Scientist: The target is the hydroxyphenylacetyl-CoA thioesterase PaaI from Burkholderiales.

Target sequence: MTARHPTAAAAASPAEAQATAEAVREAMSRDDAVIRLLGLEVVTIGPGSARVSMQVRADMLNGFGICHGGLIATLADAAFAYACNAYNVQTVASGFSVELLAGAHEGDRLMAVAREASRKGRLGVYDIEVDDQHGRRIALFRGHSYTMVGRPVVGGAPLNPRGG

Starting binder sequence: SNLDKLRKYFSDDDLREIFRRVREAGGKLTVRETFKLLRKFAKNLDAEILAAGLILINRVQREARENGVDLEEEFDRVVREHDQ

The two are predicted to dock like this:
Amino acid sequence: MTARHPTAAAAASPAEAQATAEAVREAMSRDDAVIRLLGLEVVTIGPGSARVSMQVRADMLNGFGICHGGLIATLADAAFAYACNAYNVQTVASGFSVELLAGAHEGDRLMAVAREASRKGRLGVYDIEVDDQHGRRIALFRGHSYTMVGRPVVGGAPLNPRGG
Amino acid sequence: SNLDKLRKYFSDDDLREIFRRVREAGGKLTVRETFKLLRKFAKNLDAEILAAGLILINRVQREARENGVDLEEEFDRVVREHDQ
């Protein structure tokens, strides 16, 4: 099929788009202190998508013995950040909402899966689902992004994609 | 390693010439221009090899700046360290 994506930026081949996303993952993760702090693993990245995992540790638990909801939101936010920056244009969150649907326990492996719901001009909407290792839905997260056109993540630009 | 992946498609001389061209462009190639440059030296580059090229070029640019040397000199150092 020779049909192109409807976006103005669709000139890149699928291989180039994937290579761009991989290079963004490398650049962002190199200096991302949150990756190290929480032990996050960016499992996959692609144009408008990312999968990030986190193992729930004892030091992540709240007073009720389940993973702190703010850390689950941080995991989802990481997946959102990689997905929306995967086109190599610096993109920041303008806002998000999170619904915490079930508790996560010590030893659980959580996977945040980010997918682009919409991308129009500078504005993006991304849906992130957080599930545990058994497929139980832990959280739903919706992120709203703003793209700073002309500011690449990779290619000699600053490697701080969240500073705008 | 990214160098190992690239060596399947590029000689070290090819890679050094690529760095020379990046230097002549002032180190300011876009991602798209970088892919075009890589394709001048090898055919049938898939996503993995294109990513390896882009990542290595950005690494060498960063390290050359940090070490105060030109791109070709830093590439030679990266190769020596890799091959030890």

All structures and effects on binding here are computed, and none is measured at the bench.

Should I prioritize the binder mutant with phenylalanine 35 to arginine, arginine 39 to histidine and isoleucine 55 to phenylalanine?

Colleague: No, predicted binding falls sharply. In the starting binder, Phe35 rests against the target's Glu16 and Ala19, Arg39 forms a salt bridge with that glutamate, and Ile55 lies against the target's Ala23 and Glu26. The mutant cannot be placed reliably, so its contacts are unknown and no single substitution can be blamed.

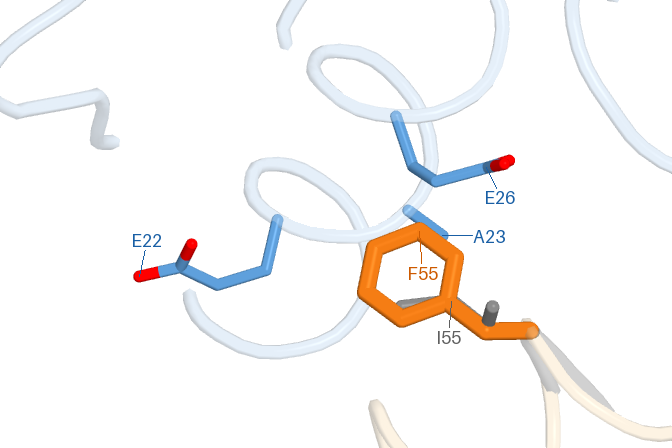
Isoleucine 55 to phenylalanine, overlaid on the earlier pose, with the old side chain gray, the new one orange and target Glu22, Ala23 and Glu26 blue. Each close-up shows one of several predicted models, with close polar atoms joined by dashes; the discussion ignores those that don't recur across predictions.

Scientist: Is it favourable or unfavourable to combine leucine 50 to asparagine, isoleucine 55 to leucine and arginine 62 to lysine?

Colleague: Strongly unfavourable in the prediction, with no dependable binding geometry. These positions lie along the binder's fourth helix, where Leu50 meets the target's Ala15 and Arg62 meets its Arg30. Polar asparagine may be a poor cover for an alanine's methyl group, but its effect is not isolated.

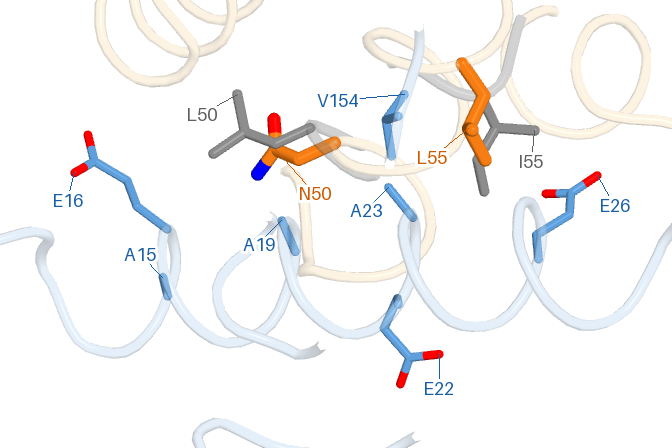
Isoleucine 55 to leucine and leucine 50 to asparagine, with target residues including Ala15, Ala23 and Glu26.

Scientist: Is binding enhanced by phenylalanine 35 to valine, leucine 54 to valine and isoleucine 55 to lysine?

Colleague: No, it is predicted to be greatly diminished, and the pose becomes uncertain. The binder's Leu54 normally reaches the target's Ala23 and Val154. Shortening it and Phe35 while putting a charge at 55 plausibly strips away too much nonpolar contact.

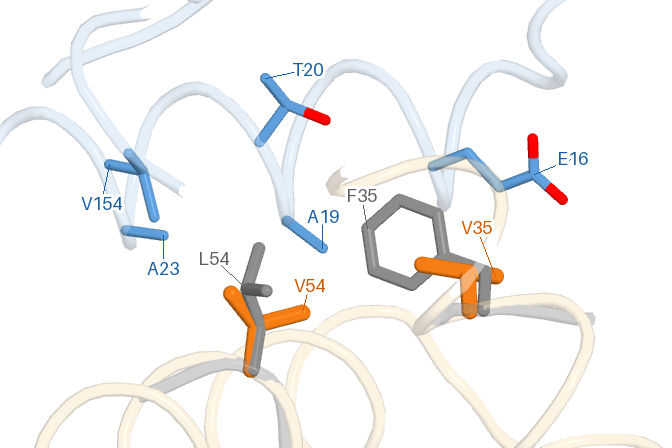
Phenylalanine 35 to valine and leucine 54 to valine, overlaid on the earlier pose near target Glu16, Ala19, Ala23 and Val154.

Scientist: Should I prioritize threonine 34 to arginine?

Colleague: Yes, predicted binding rises, and this becomes the working design. Thr34, in the binder's third helix, has no lasting contact with the target, whereas the longer arginine just brushes Gly155 in a target loop. So faint a contact does not really explain the gain.

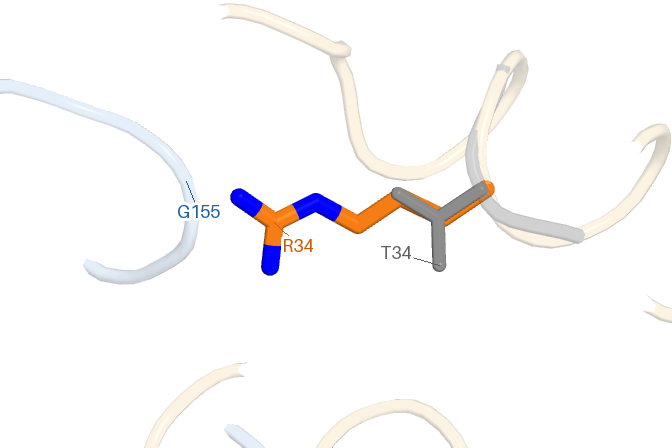
Threonine 34 to arginine, with target Gly155.

Scientist: How do alanine 47 to isoleucine, alanine 51 to arginine and arginine 62 to glutamate fare together?

Colleague: Very unfavourably for predicted binding, with no trustworthy placement. The binder's Ala47 sits against the target's Ala15 and Gln18, and Ala51 against its Ala19 and Glu22. Alanines let helices approach closely, so larger residues may force them apart. Any benefit from a glutamate facing target Arg30 cannot be read from this combination.

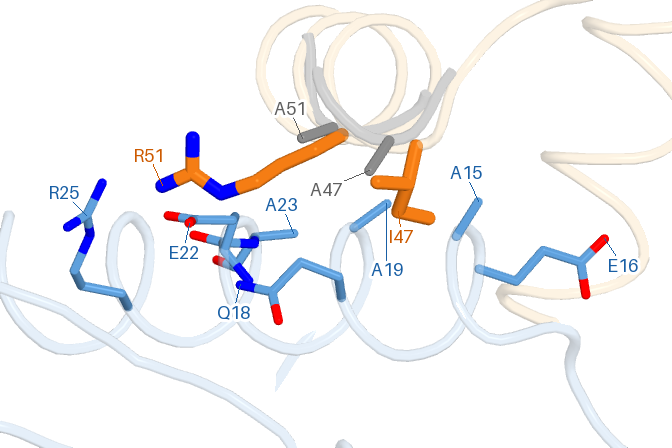
Alanine 47 to isoleucine and alanine 51 to arginine, overlaid on the earlier pose near target Ala15, Gln18, Ala19 and Glu22.

Scientist: Does isoleucine 55 to arginine, on its own, enhance binding?

Colleague: No, modelled binding drops steeply and the pose is no longer dependable. Arginine could in principle pair with the target's Glu26, but Ile55 also covers its Ala23. I infer that this spot prefers a compact hydrophobic side chain.

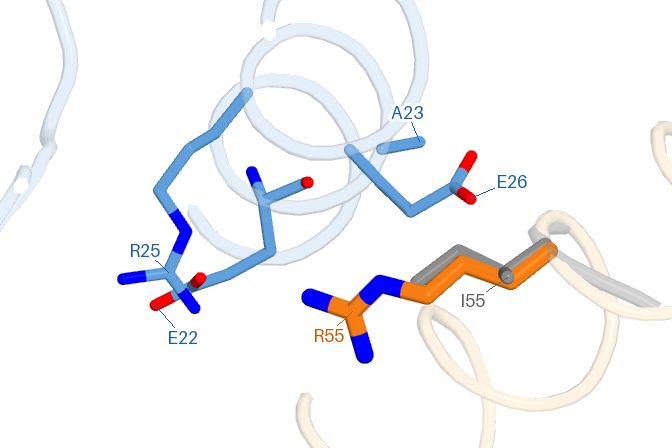
Isoleucine 55 to arginine, overlaid on the earlier pose near target Glu22, Ala23, Arg25 and Glu26.

Scientist: Would you prioritize leucine 29 to threonine with asparagine 58 to aspartate and aspartate 70 to threonine?

Colleague: Yes, predicted binding rises, and all three join Arg34 in the working design. The binder's Asn58 only grazes the target's Val154 and Gly155, while Asp58 settles against Val154 and forms a salt bridge with target Arg30. Of the binder's loop positions, 29 skims Gly155 before and after, and 70 makes no steady contact either way. The salt bridge is the likeliest explanation, though this mutant does not isolate it.

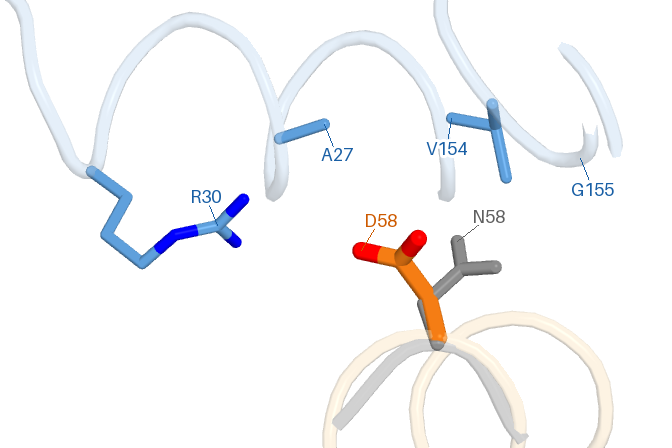
Asparagine 58 to aspartate, with target Ala27, Arg30, Val154 and Gly155.

Scientist: Is isoleucine 55 to tyrosine favourable or unfavourable?

Colleague: Heavily unfavourable, by prediction. Isoleucine's fit against target Ala23 and Glu26 gives way to an uncertain pose. The large ring may be too bulky between the helices, again suggesting that shape matters here.

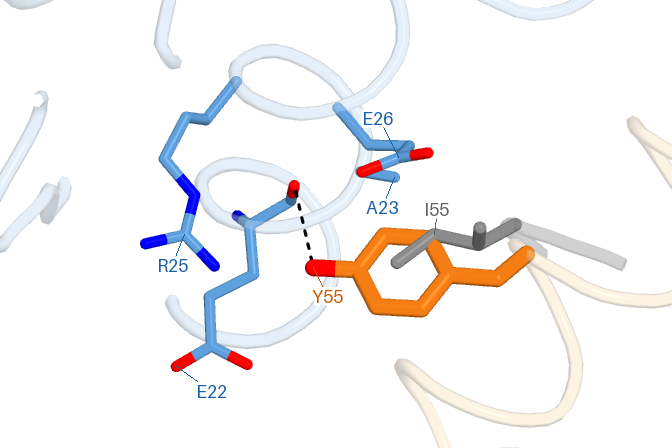
Isoleucine 55 to tyrosine, with target Glu22, Ala23, Arg25 and Glu26.

Scientist: Is binding enhanced by arginine 34 to valine, phenylalanine 35 to arginine and alanine 47 to arginine?

Colleague: No, it is expected to be much diminished, and the binder has no convincing placement. The mutant gives up Arg34, which skims target Val154 and Gly155, and puts long, charged side chains where Phe35 and Ala47 meet target Ala19 and Ala15. Any of these could contribute.

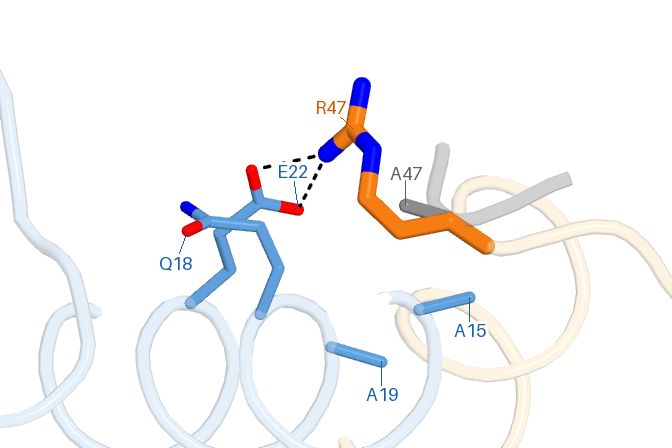
Alanine 47 to arginine, with target Ala15, Gln18, Ala19 and Glu22.

Scientist: Should I give priority to arginine 34 to histidine?

Colleague: There is no particular reason to, as predicted binding is about the same, so Arg34 stays. Histidine loses the light touch on target Val154 and Gly155, while the binder's Leu54 gains contact with target Ala19. That touch seems dispensable, and why both residues do better than threonine remains unclear.

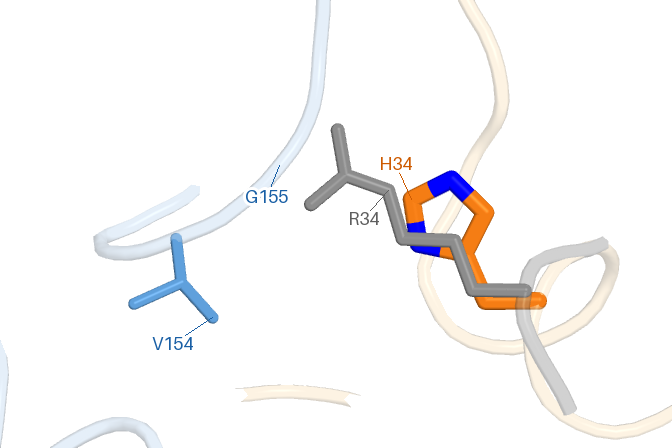
Arginine 34 to histidine, with target Val154 and Gly155.

Scientist: What is the verdict on the binder's threonine 30 to serine, lysine 40 to glutamate and aspartate 58 to phenylalanine?

Colleague: Markedly unfavourable for computed binding. Binder positions 30 and 40 have no steady target contact before or after. Phe58 lies against target Val154 and Gly155 but loses the salt bridge to Arg30. This suggests that charge pairing is worth more here than nonpolar surface, although the other substitutions could act indirectly.

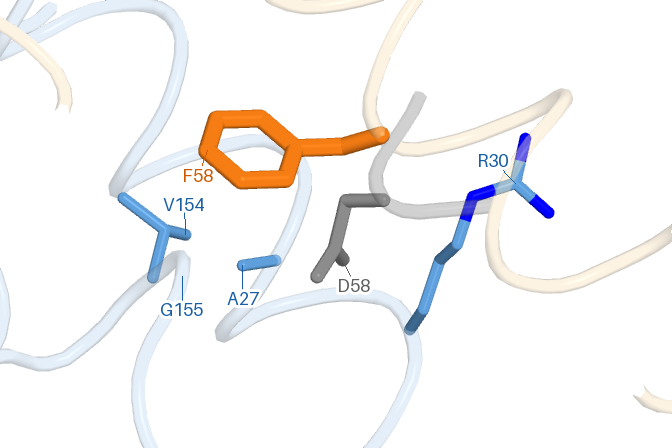
Aspartate 58 to phenylalanine, with target Ala27, Arg30, Val154 and Gly155.

Scientist: Does isoleucine 55 to lysine alone enhance binding?

Colleague: No, predicted binding is greatly diminished. Lysine keeps the contacts with target Ala23 and Glu26, adds Glu22 and even forms a salt bridge with Glu26. The contacts alone would not suggest a loss. Presumably an exposed bridge on a flexible chain cannot replace isoleucine's branched, hydrophobic fit.

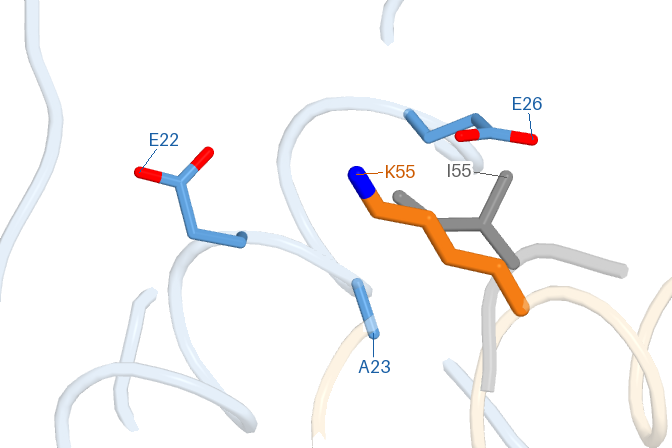
Isoleucine 55 to lysine, with target Glu22, Ala23 and Glu26.

Scientist: Is alanine 47 to leucine one to prioritize?

Colleague: No, modelled binding falls a long way. Leucine keeps target Gln18 but trades Ala15 for Ala19. The binder's Leu50 also loses target Ala15, and its Ala51 loses Glu22. The extra bulk appears to shift the helix, which fits the poor showing of mutants carrying isoleucine or arginine here.

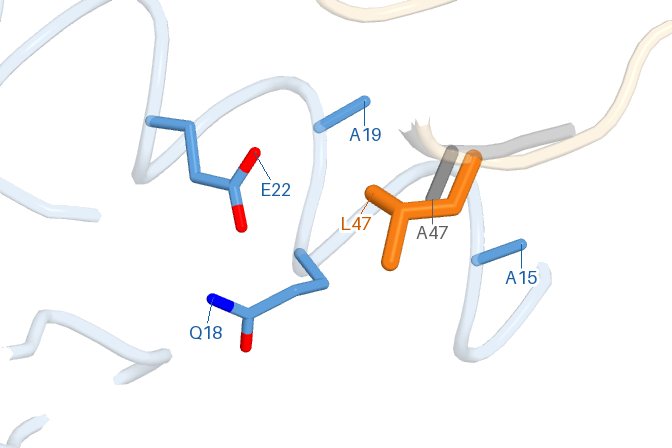
Alanine 47 to leucine, with target Ala15, Gln18, Ala19 and Glu22.

Scientist: Is arginine 62 to lysine favourable by itself?

Colleague: It is predicted to be unfavourable, though less severely than the leucine at 47. Lysine still touches target Arg30, and the close approach of like charges disappears, which might seem helpful. The contacts do not explain the decline, but arginines can stack their flat guanidinium groups in a way lysine cannot.

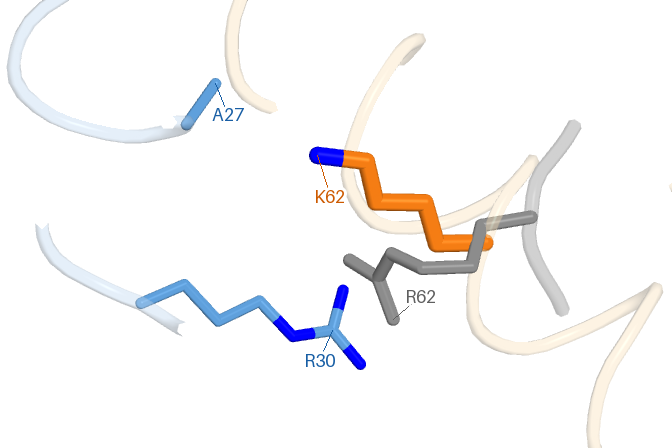
Arginine 62 to lysine, with target Ala27 and Arg30.

Scientist: Is binding enhanced by arginine 32 to tryptophan, arginine 39 to lysine and alanine 51 to valine?

Colleague: No, it is predicted to be far weaker, with an unresolved pose. The binder's Arg32 only skirts target Ala9, Ala10 and Ala11. Lys39 keeps its charge but may pair differently with target Glu16, and Val51 may crowd target Ala19. Their effects cannot be separated.

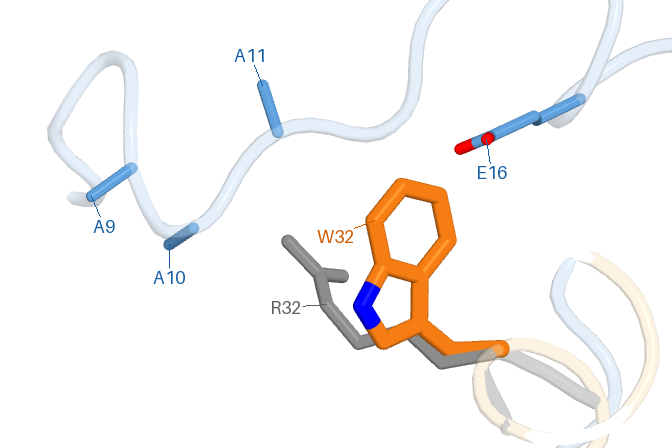
Arginine 32 to tryptophan, overlaid on the earlier pose near target Ala9, Ala10, Ala11 and Glu16.

Scientist: Which design comes out best overall?

Colleague: The working design with leucine 29 to threonine, threonine 34 to arginine, asparagine 58 to aspartate and aspartate 70 to threonine. Its predicted binding is far better than the starting binder's, and its interface is modelled with confidence.

Final sequence: SNLDKLRKYFSDDDLREIFRRVREAGGKTTVRERFKLLRKFAKNLDAEILAAGLILIDRVQREARENGVTLEEEFDRVVREHDQ

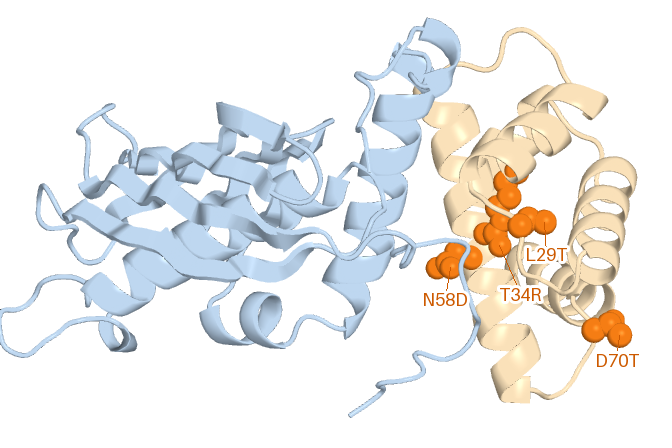
The whole final complex, with the target pale blue, the binder pale orange and side chains that differ from the start as orange spheres.

Scientist: What does this target want from a binder?

Colleague: The predictions favor a close fit along the target's alanine-rich helix, from Ala15 to Arg30. On the binder, that means small residues at 47 and 51, isoleucine at 55, and hydrophobic Phe35, Leu50 and Leu54. Charges flank this patch, with Arg39 pairing with target Glu16, and Asp58 and Arg62 meeting target Arg30. The evidence is most direct for 47, 55 and 62, since the others change only in combinations.

At the edge, arginine or histidine is preferred to threonine at 34, and the binder's Lys28 and Arg65 rest on the target loop at Ala157 and Pro158. The predictions argue against bulk at 47, tyrosine or long positive side chains at 55, lysine at 62 and, more tentatively, giving up the acid at 58.